A nanobody against a PqqD family protein

The target is a PqqD family protein from an unclassified Emticicia.

Target sequence: MKTYQLDSTNIAQEVFGNEAILINIPLGKYYSIRGTTGIRVLELLQKPANTETVLATIQNEFQSDKISARVEIEYLLSQLENENIITETSLTDPVISEESPIKLPYEKVELEIFDDMQELILLDPIHDVESFRGWPQKK

Starting nanobody, numbered sequentially like the target: QVQLQESGGGLVQAGGSLRLSCAASGSIVSKYLTTWYRQAPGKQREWVATMVNPGLLMYASSVEGRFTLSRDNAKNTVYLQMNSLKPEDTAVYYCNLRRDGVQYWGQGTQVTVSS

Predicted complex (target, then binder):
Amino acid sequence: MKTYQLDSTNIAQEVFGNEAILINIPLGKYYSIRGTTGIRVLELLQKPANTETVLATIQNEFQSDKISARVEIEYLLSQLENENIITETSLTDPVISEESPIKLPYEKVELEIFDDMQELILLDPIHDVESFRGWPQKK
Amino acid sequence: QVQLQESGGGLVQAGGSLRLSCAASGSIVSKYLTTWYRQAPGKQREWVATMVNPGLLMYASSVEGRFTLSRDNAKNTVYLQMNSLKPEDTAVYYCNLRRDGVQYWGQGTQVTVSS
Repeated sequence: MKTYQLDSTNIAQEVFGNEAILINIPLGKYYSIRGTTGIRVLELLQKPANTETVLATIQNEFQSDKISARVEIEYLLSQLENENIITETSLTDPVISEESPIKLPYEKVELEIFDDMQELILLDPIHDVESFRGWPQKK
Repeated sequence: QVQLQESGGGLVQAGGSLRLSCAASGSIVSKYLTTWYRQAPGKQREWVATMVNPGLLMYASSVEGRFTLSRDNAKNTVYLQMNSLKPEDTAVYYCNLRRDGVQYWGQGTQVTVSS
């Protein structure tokens, strides 16, 4: 239905290993998407994409369960739109990738939302070199 | 009353370098999310780079590898080192500080990259 694109004007982003970090600069909020599947969705949103294009691409590239992947991806897109990370556009859709002969493991697609950046802004990287590799890692 | 003064813009040939400065007064720059934006004539303002803290720097894909953020706390100034400049980098560059729903903007500095 809707075609979306990431708002490159107001959204800072970077991938650190298996995690993408987004910052909505006007709102001062940050977000985390962990895992290759969610990171791939974010990549697709660098250019205009609708829900069906994103889903088809994920199904072509990942070992996904159709029903659960649709639910997770639709929810992610809803959250990204609500946070003004992606916006509706009238631009044309990108070409859907061909089905991969070797599909990657599907990882749960989830957006983690943090309302306050002050802890990160004030972090002292000189004194916390090991714990300061950028974003929090698992465990 | 935070005030920002950008400087360091100018005319440079493609492949050249410039260092932009954003000097802050009225508050300590290290308490803020610091962002550089740019705006070319007739285009929307574009995110260029963001410093969360000195160890967490983020860049637009169009400038990654060419632009580098840094900060000098003693001078209360954030820098954008711009190397390997392209004509597409021509724009007015704006410094932005953000904290707790409040933003401060400089007046901008013109960067012009000739081919």

All structures and binding outcomes here are computed, with no measurement behind them.

1. With K31R in CDR1 and D100R in CDR3, predicted binding gets far worse. The binder's K31 only grazes target Q118, I121 and L122, while its D100 lies near the like-charged target D116. Reversing that charge looks attractive on paper, but the variant has no reliable pose, so contacts cannot explain the loss. The start remains the working design.

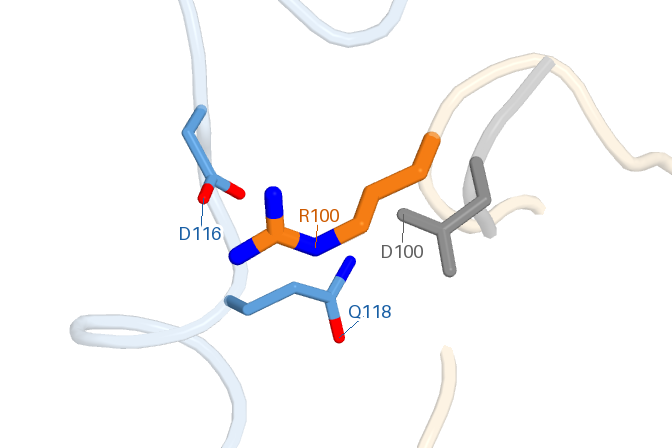
D100R overlaid on the earlier pose near target D116 and Q118, with the old side chain gray, the new orange and target residues blue. The close-ups each come from a single predicted structure, whose polar contacts are dashed; a bond that most other predictions lack is treated as absent in the text.

2. The CDR2 variant V52Y, M58A gives a large predicted affinity loss. Valine packs against target L120 and I121, and methionine spans target A12, Q13, E14, I21 and I23. Alanine could hardly cover that surface, but with two replacements and no dependable pose, the cause stays open.

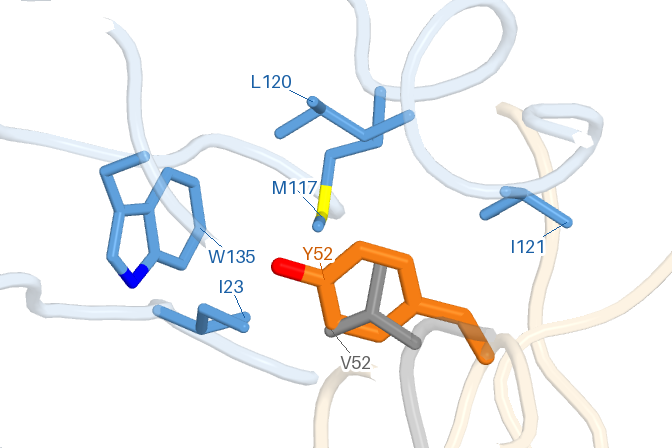
V52Y overlaid on the earlier pose among target I23, M117, L120, I121 and W135.

3. Following T50I and G55R in CDR2, predicted binding is enhanced. Threonine barely reaches target A12 and I25, whereas isoleucine packs on I25, plausibly because a nonpolar group suits this aliphatic patch better than a hydroxyl. Arginine rests on target P125, which glycine only brushes. The pose shifts, and the binder's W47 gains a hydrogen bond to the backbone of target S8. Both replacements enter the working design.

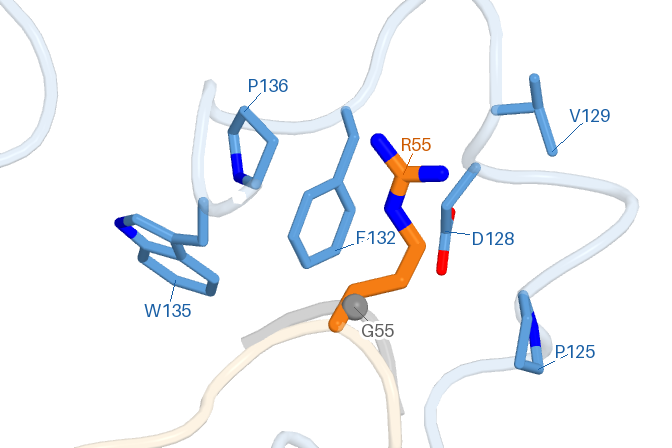
G55R with target P125, D128, V129 and F132.

4. For Y32D in CDR1 with R98D in CDR3, predicted affinity falls far below the working design. Tyrosine lightly touches target I121, and arginine donates hydrogen bonds to the backbone of target I25 and P26. No trustworthy pose emerges. Two carboxylates beside nonpolar residues and backbone carbonyls may be costly to strip of water.

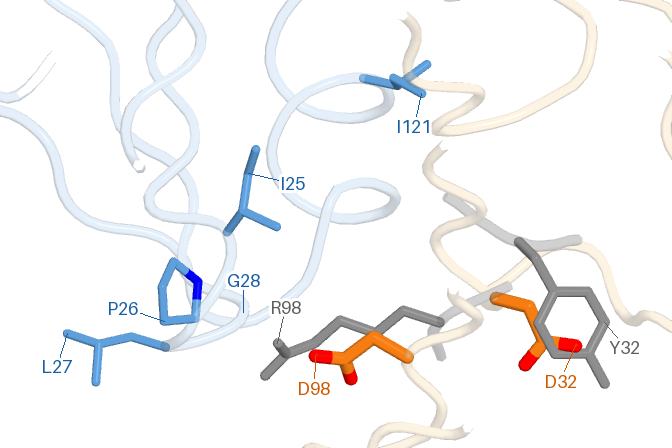
R98D and Y32D with target I25, P26, L27 and I121.

5. If Y32H with R98A is tested, it should come out ahead of the working design. Histidine grazes target I121 as tyrosine does, and alanine gives up arginine's backbone hydrogen bonds, only skimming target I25 and P26. The binder's W47 and R99 also lose hydrogen bonds, but its L33 and T35 now pack on target I25, and its L56 on target F132. A small side chain at 98 may let the nonpolar surfaces settle together. Both replacements are carried forward.

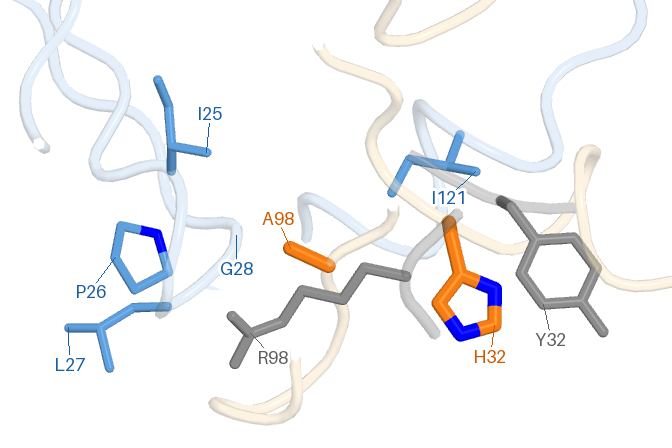
R98A and Y32H with target I25, P26, L27 and I121.

6. With L33D in CDR1 and P54Y in CDR2, modelled binding gets much worse. Aspartate trades leucine's packing on target I25 for a hydrogen bond to target Y30. Tyrosine gives up proline's seat on target P125 and barely meets H127 and V129. The pose shifts and the binder's V52 leaves target L120 and I121, suggesting that new polar contacts do not repay the lost packing.

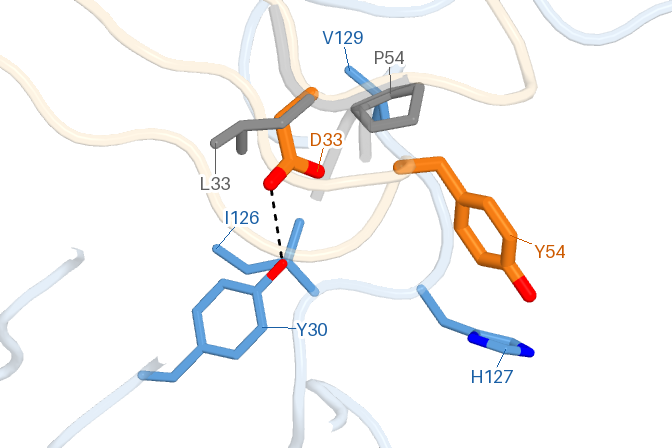
P54Y and L33D with target Y30, H127 and V129, the old binder overlaid on the new pose.

7. The variant T35S, V52L brings a predicted affinity loss. Serine in CDR1 lacks the methyl group of threonine and nearly loses contact with target I25. Valine at 52 fits among target M117, L120, I121 and W135; leucine keeps only M117 and adds Y30. The binder's N53 also loses its hydrogen bond to the backbone of target L120. Even conservative replacements appear able to loosen this fit.

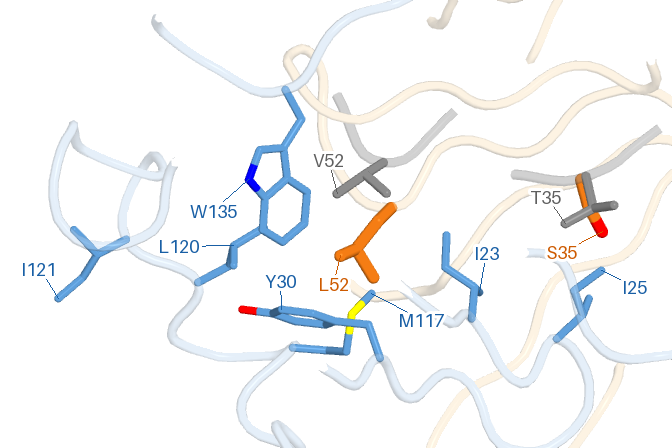
V52L and T35S with target I25, Y30, M117, L120 and I121.

8. Following L33S and I50D, predicted binding is sharply reduced. Both original side chains pack on target I25, and neither successor does: serine grazes target G28, and aspartate lies against target I23 in a shifted pose. Removing hydrocarbon from this patch while placing a charge on it is a likely cause.

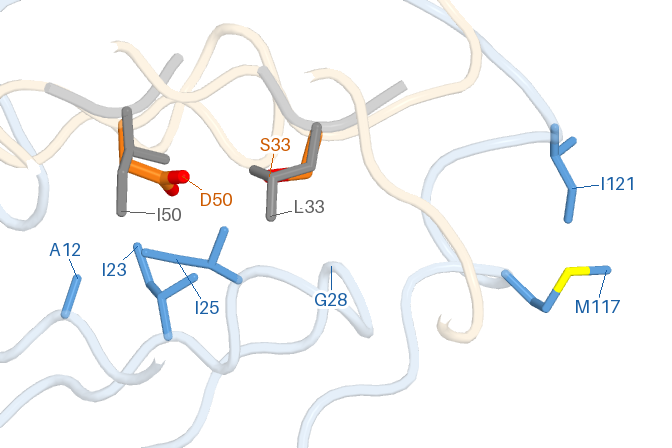
I50D and L33S with target I23, I25 and G28.

9. For N53Y with L57Q, both in CDR2, predicted affinity drops below the working design. Tyrosine exchanges asparagine's hydrogen bond to the backbone of target L120 for packing on target W135. Glutamine lies against target Q137, where leucine only brushes K138. The pose moves and the binder's V52 parts from target L120 and I121, a trade the new contacts apparently fail to cover.

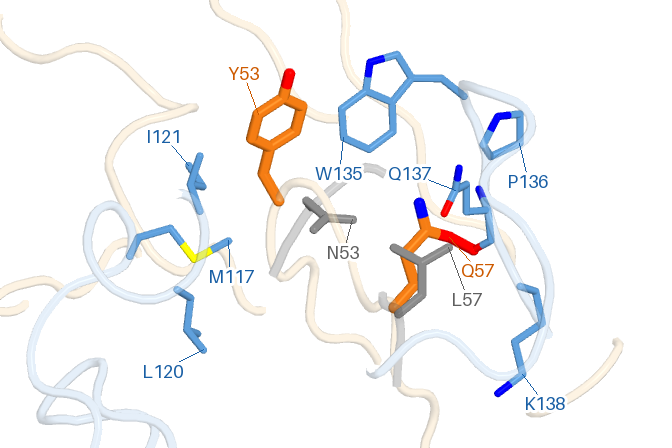
N53Y and L57Q with target L120, W135, Q137 and K138.

10. If K31S with N53I is tested, it should fall behind the working design. The binder's K31 packs on target L122 and hydrogen-bonds through its backbone to Q118; serine merely grazes target M117 and I121. Isoleucine packs on target L120 but has no amide to bond with its backbone. The binder's V52 and P54 lose packing too, so the two original residues may help seat CDR2.

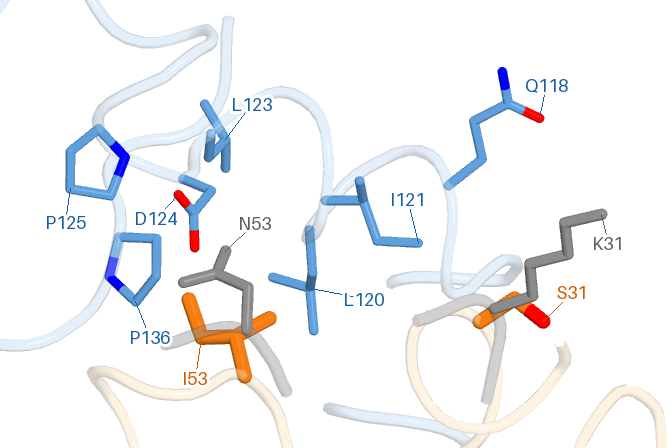
N53I and K31S with target Q118, L120 and I121.

11. With L56G and Y59G in CDR2, predicted binding gets far worse. Leucine packs against target L120, F132 and W135, while tyrosine barely meets target E14. Neither glycine holds a steady contact, and the pose shifts. Uncovering the aromatic cluster probably hurts, though two glycines may also make the binder's backbone too flexible.

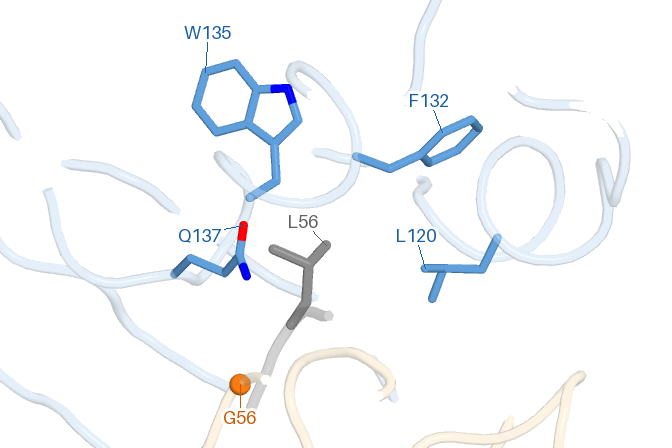
L56G with target L120, F132 and W135.

12. The variant V52D, G101D gives a large predicted affinity loss. Aspartate at 52 abandons valine's nonpolar pocket and hydrogen-bonds to target Y30 in a shifted pose. In CDR3, glycine's backbone hydrogen bond with target P26 gives way to aspartate lying on target L27. Both replacements bring charge to hydrophobic surface, so either could be responsible.

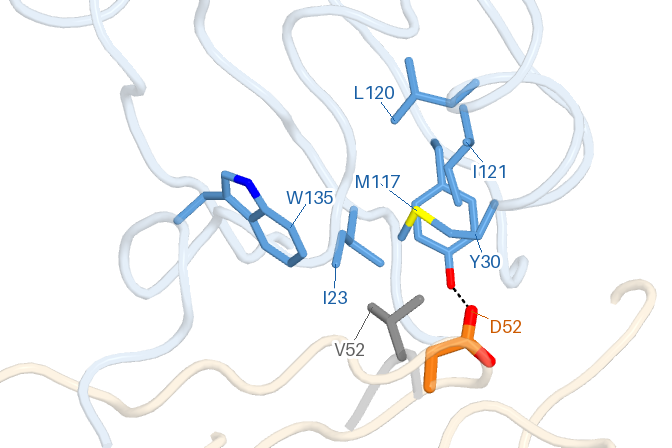
V52D with target Y30, M117, L120, I121 and W135.

13. Following V29I in CDR1 and R55A, predicted binding is essentially unaltered. Neither residue at 29 makes steady contact, and alanine packs on target P125 as arginine does, suggesting that the charge at 55 matters little. The binder's P54 packing and G101 hydrogen bond lapse without evident cost. The working design stays as it is.

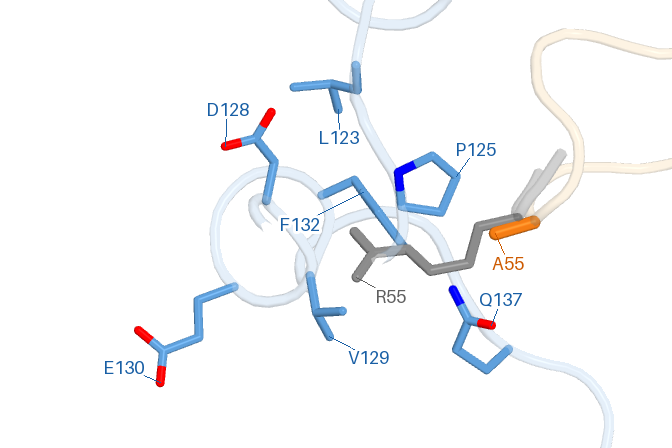
R55A with target P125, D128 and V129.

14. For Y59H with G101Y, predicted affinity is diminished versus the working design. Histidine loses tyrosine's faint contact with target E14, and the new tyrosine packs on target L27 in place of glycine's backbone bond to P26. The binder's E64 also loses a salt bridge to target K138. Since the P26 bond lapses harmlessly in variant 13, its loss alone is an unlikely explanation.

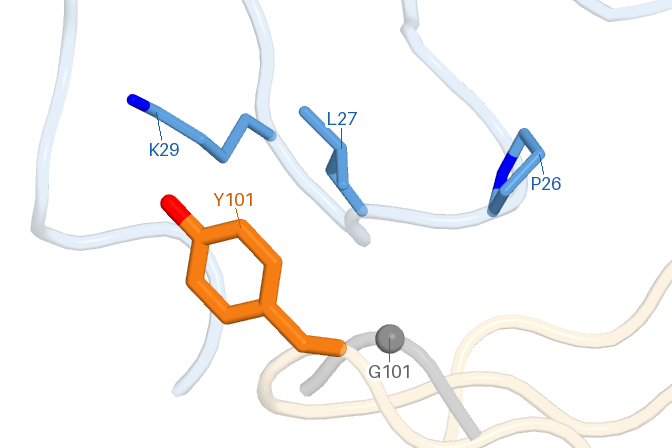
G101Y with target P26, L27 and K29.

15. If H32Y with R55G is tested, it should come out about level with the working design. Both replacements restore starting residues. Tyrosine grazes target I121 just as histidine does, and glycine weakens the contact with target P125. This points to I50 and A98, the only differences from the start left in this variant, as the source of the earlier gains. The working design is unchanged.

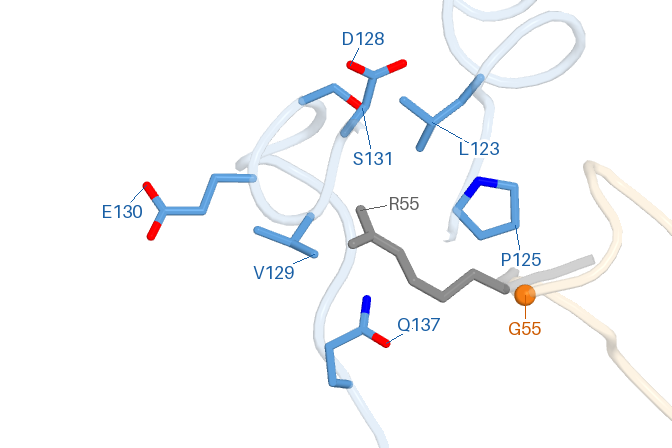
R55G with target P125, D128 and V129.

16. With I50T and A98R, the other two reversions, predicted binding gets far worse. Isoleucine's packing on target I23 and I25 is put at risk, and a long, charged side chain replaces the alanine beside target I25 and P26. No reliable pose is found. Together with variant 15, this supports I50 and A98 as the important pair, without dividing the credit between them.

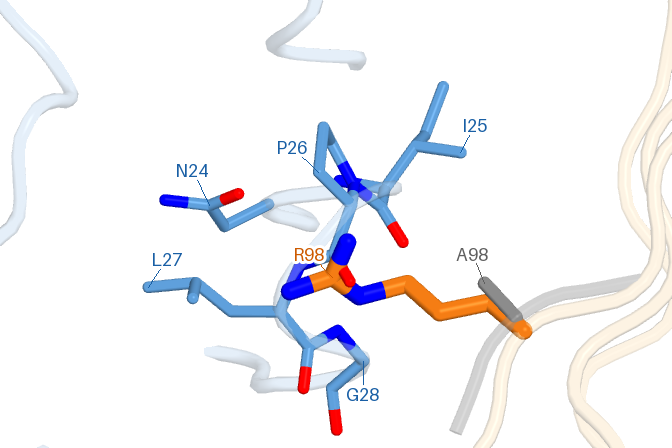
A98R overlaid on the earlier pose beside target I25, P26 and L27.

17. The variant V52P, L57P brings a steep predicted affinity loss. Proline at 52 packs on target I23 and W135 but lacks valine's contacts with M117, L120 and I121. Proline at 57 makes no steady contact. Proline restricts the backbone and removes an amide hydrogen, so two of them may distort CDR2.

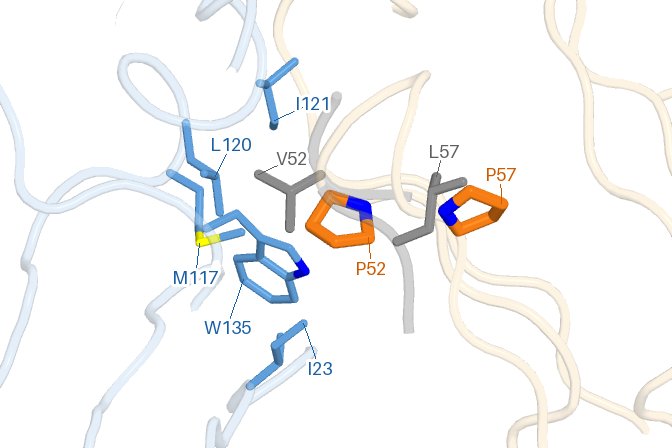
V52P and L57P with target I23, M117, L120, I121 and W135.

18. Following V52Y and Q103V, predicted binding is about the same. Tyrosine keeps target M117 and W135 and exchanges L120 and I121 for K29 and Y30, while valine in CDR3 packs on target P26 as glutamine does. The binder's K31 and N53 lose their hydrogen bonds, but its L33 gains packing on target G28 and its D100 a backbone bond to L27, perhaps compensating. Tyrosine can thus be accommodated here, which casts suspicion on M58A in variant 2, although the background differs. Neither replacement is kept.

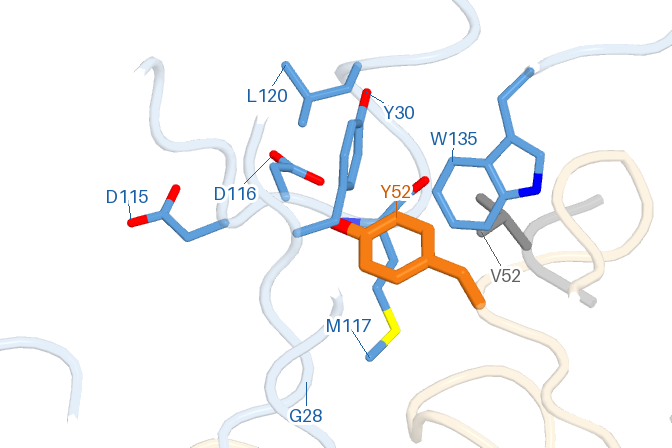
V52Y with target Y30, M117, L120 and W135.

The best design overall is variant 5, carrying Y32H, T50I, G55R and R98A. It is predicted to bind far better than the start, with moderate confidence in its modelled interface.

Final sequence: QVQLQESGGGLVQAGGSLRLSCAASGSIVSKHLTTWYRQAPGKQREWVAIMVNPRLLMYASSVEGRFTLSRDNAKNTVYLQMNSLKPEDTAVYYCNLARDGVQYWGQGTQVTVSS

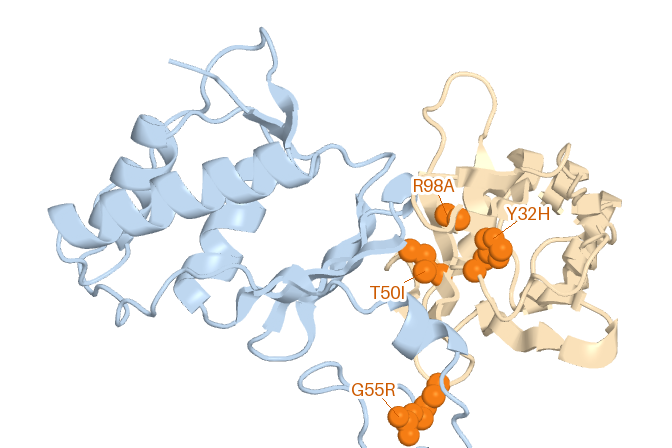
The final complex, with the target pale blue, the binder pale orange and side chains that differ from the start as orange spheres.

The predictions favor a binder that covers two largely nonpolar patches, though the paired replacements make each single preference an inference. Around target I23 and I25, they favor isoleucine at binder position 50 together with a small alanine at 98, supported by L33, T35, Y37 and W47, with the long M58 reaching across to target A12, Q13 and E14. Around target M117, L120, I121, F132 and W135, they favor hydrophobic side chains at binder positions 52 and 56: valine, or possibly tyrosine, at the first and leucine at the second.

At the rim, the predictions favor keeping the binder's K31, P54 and G101, and N53 with its bond to the target backbone, while positions 29, 32, 55 and 103 tolerate the alternatives tried. They disfavor aspartate against the nonpolar patches, shrinking the side chains that cover them, paired glycines or prolines introduced into CDR2, and trading close packing for an extra hydrogen bond.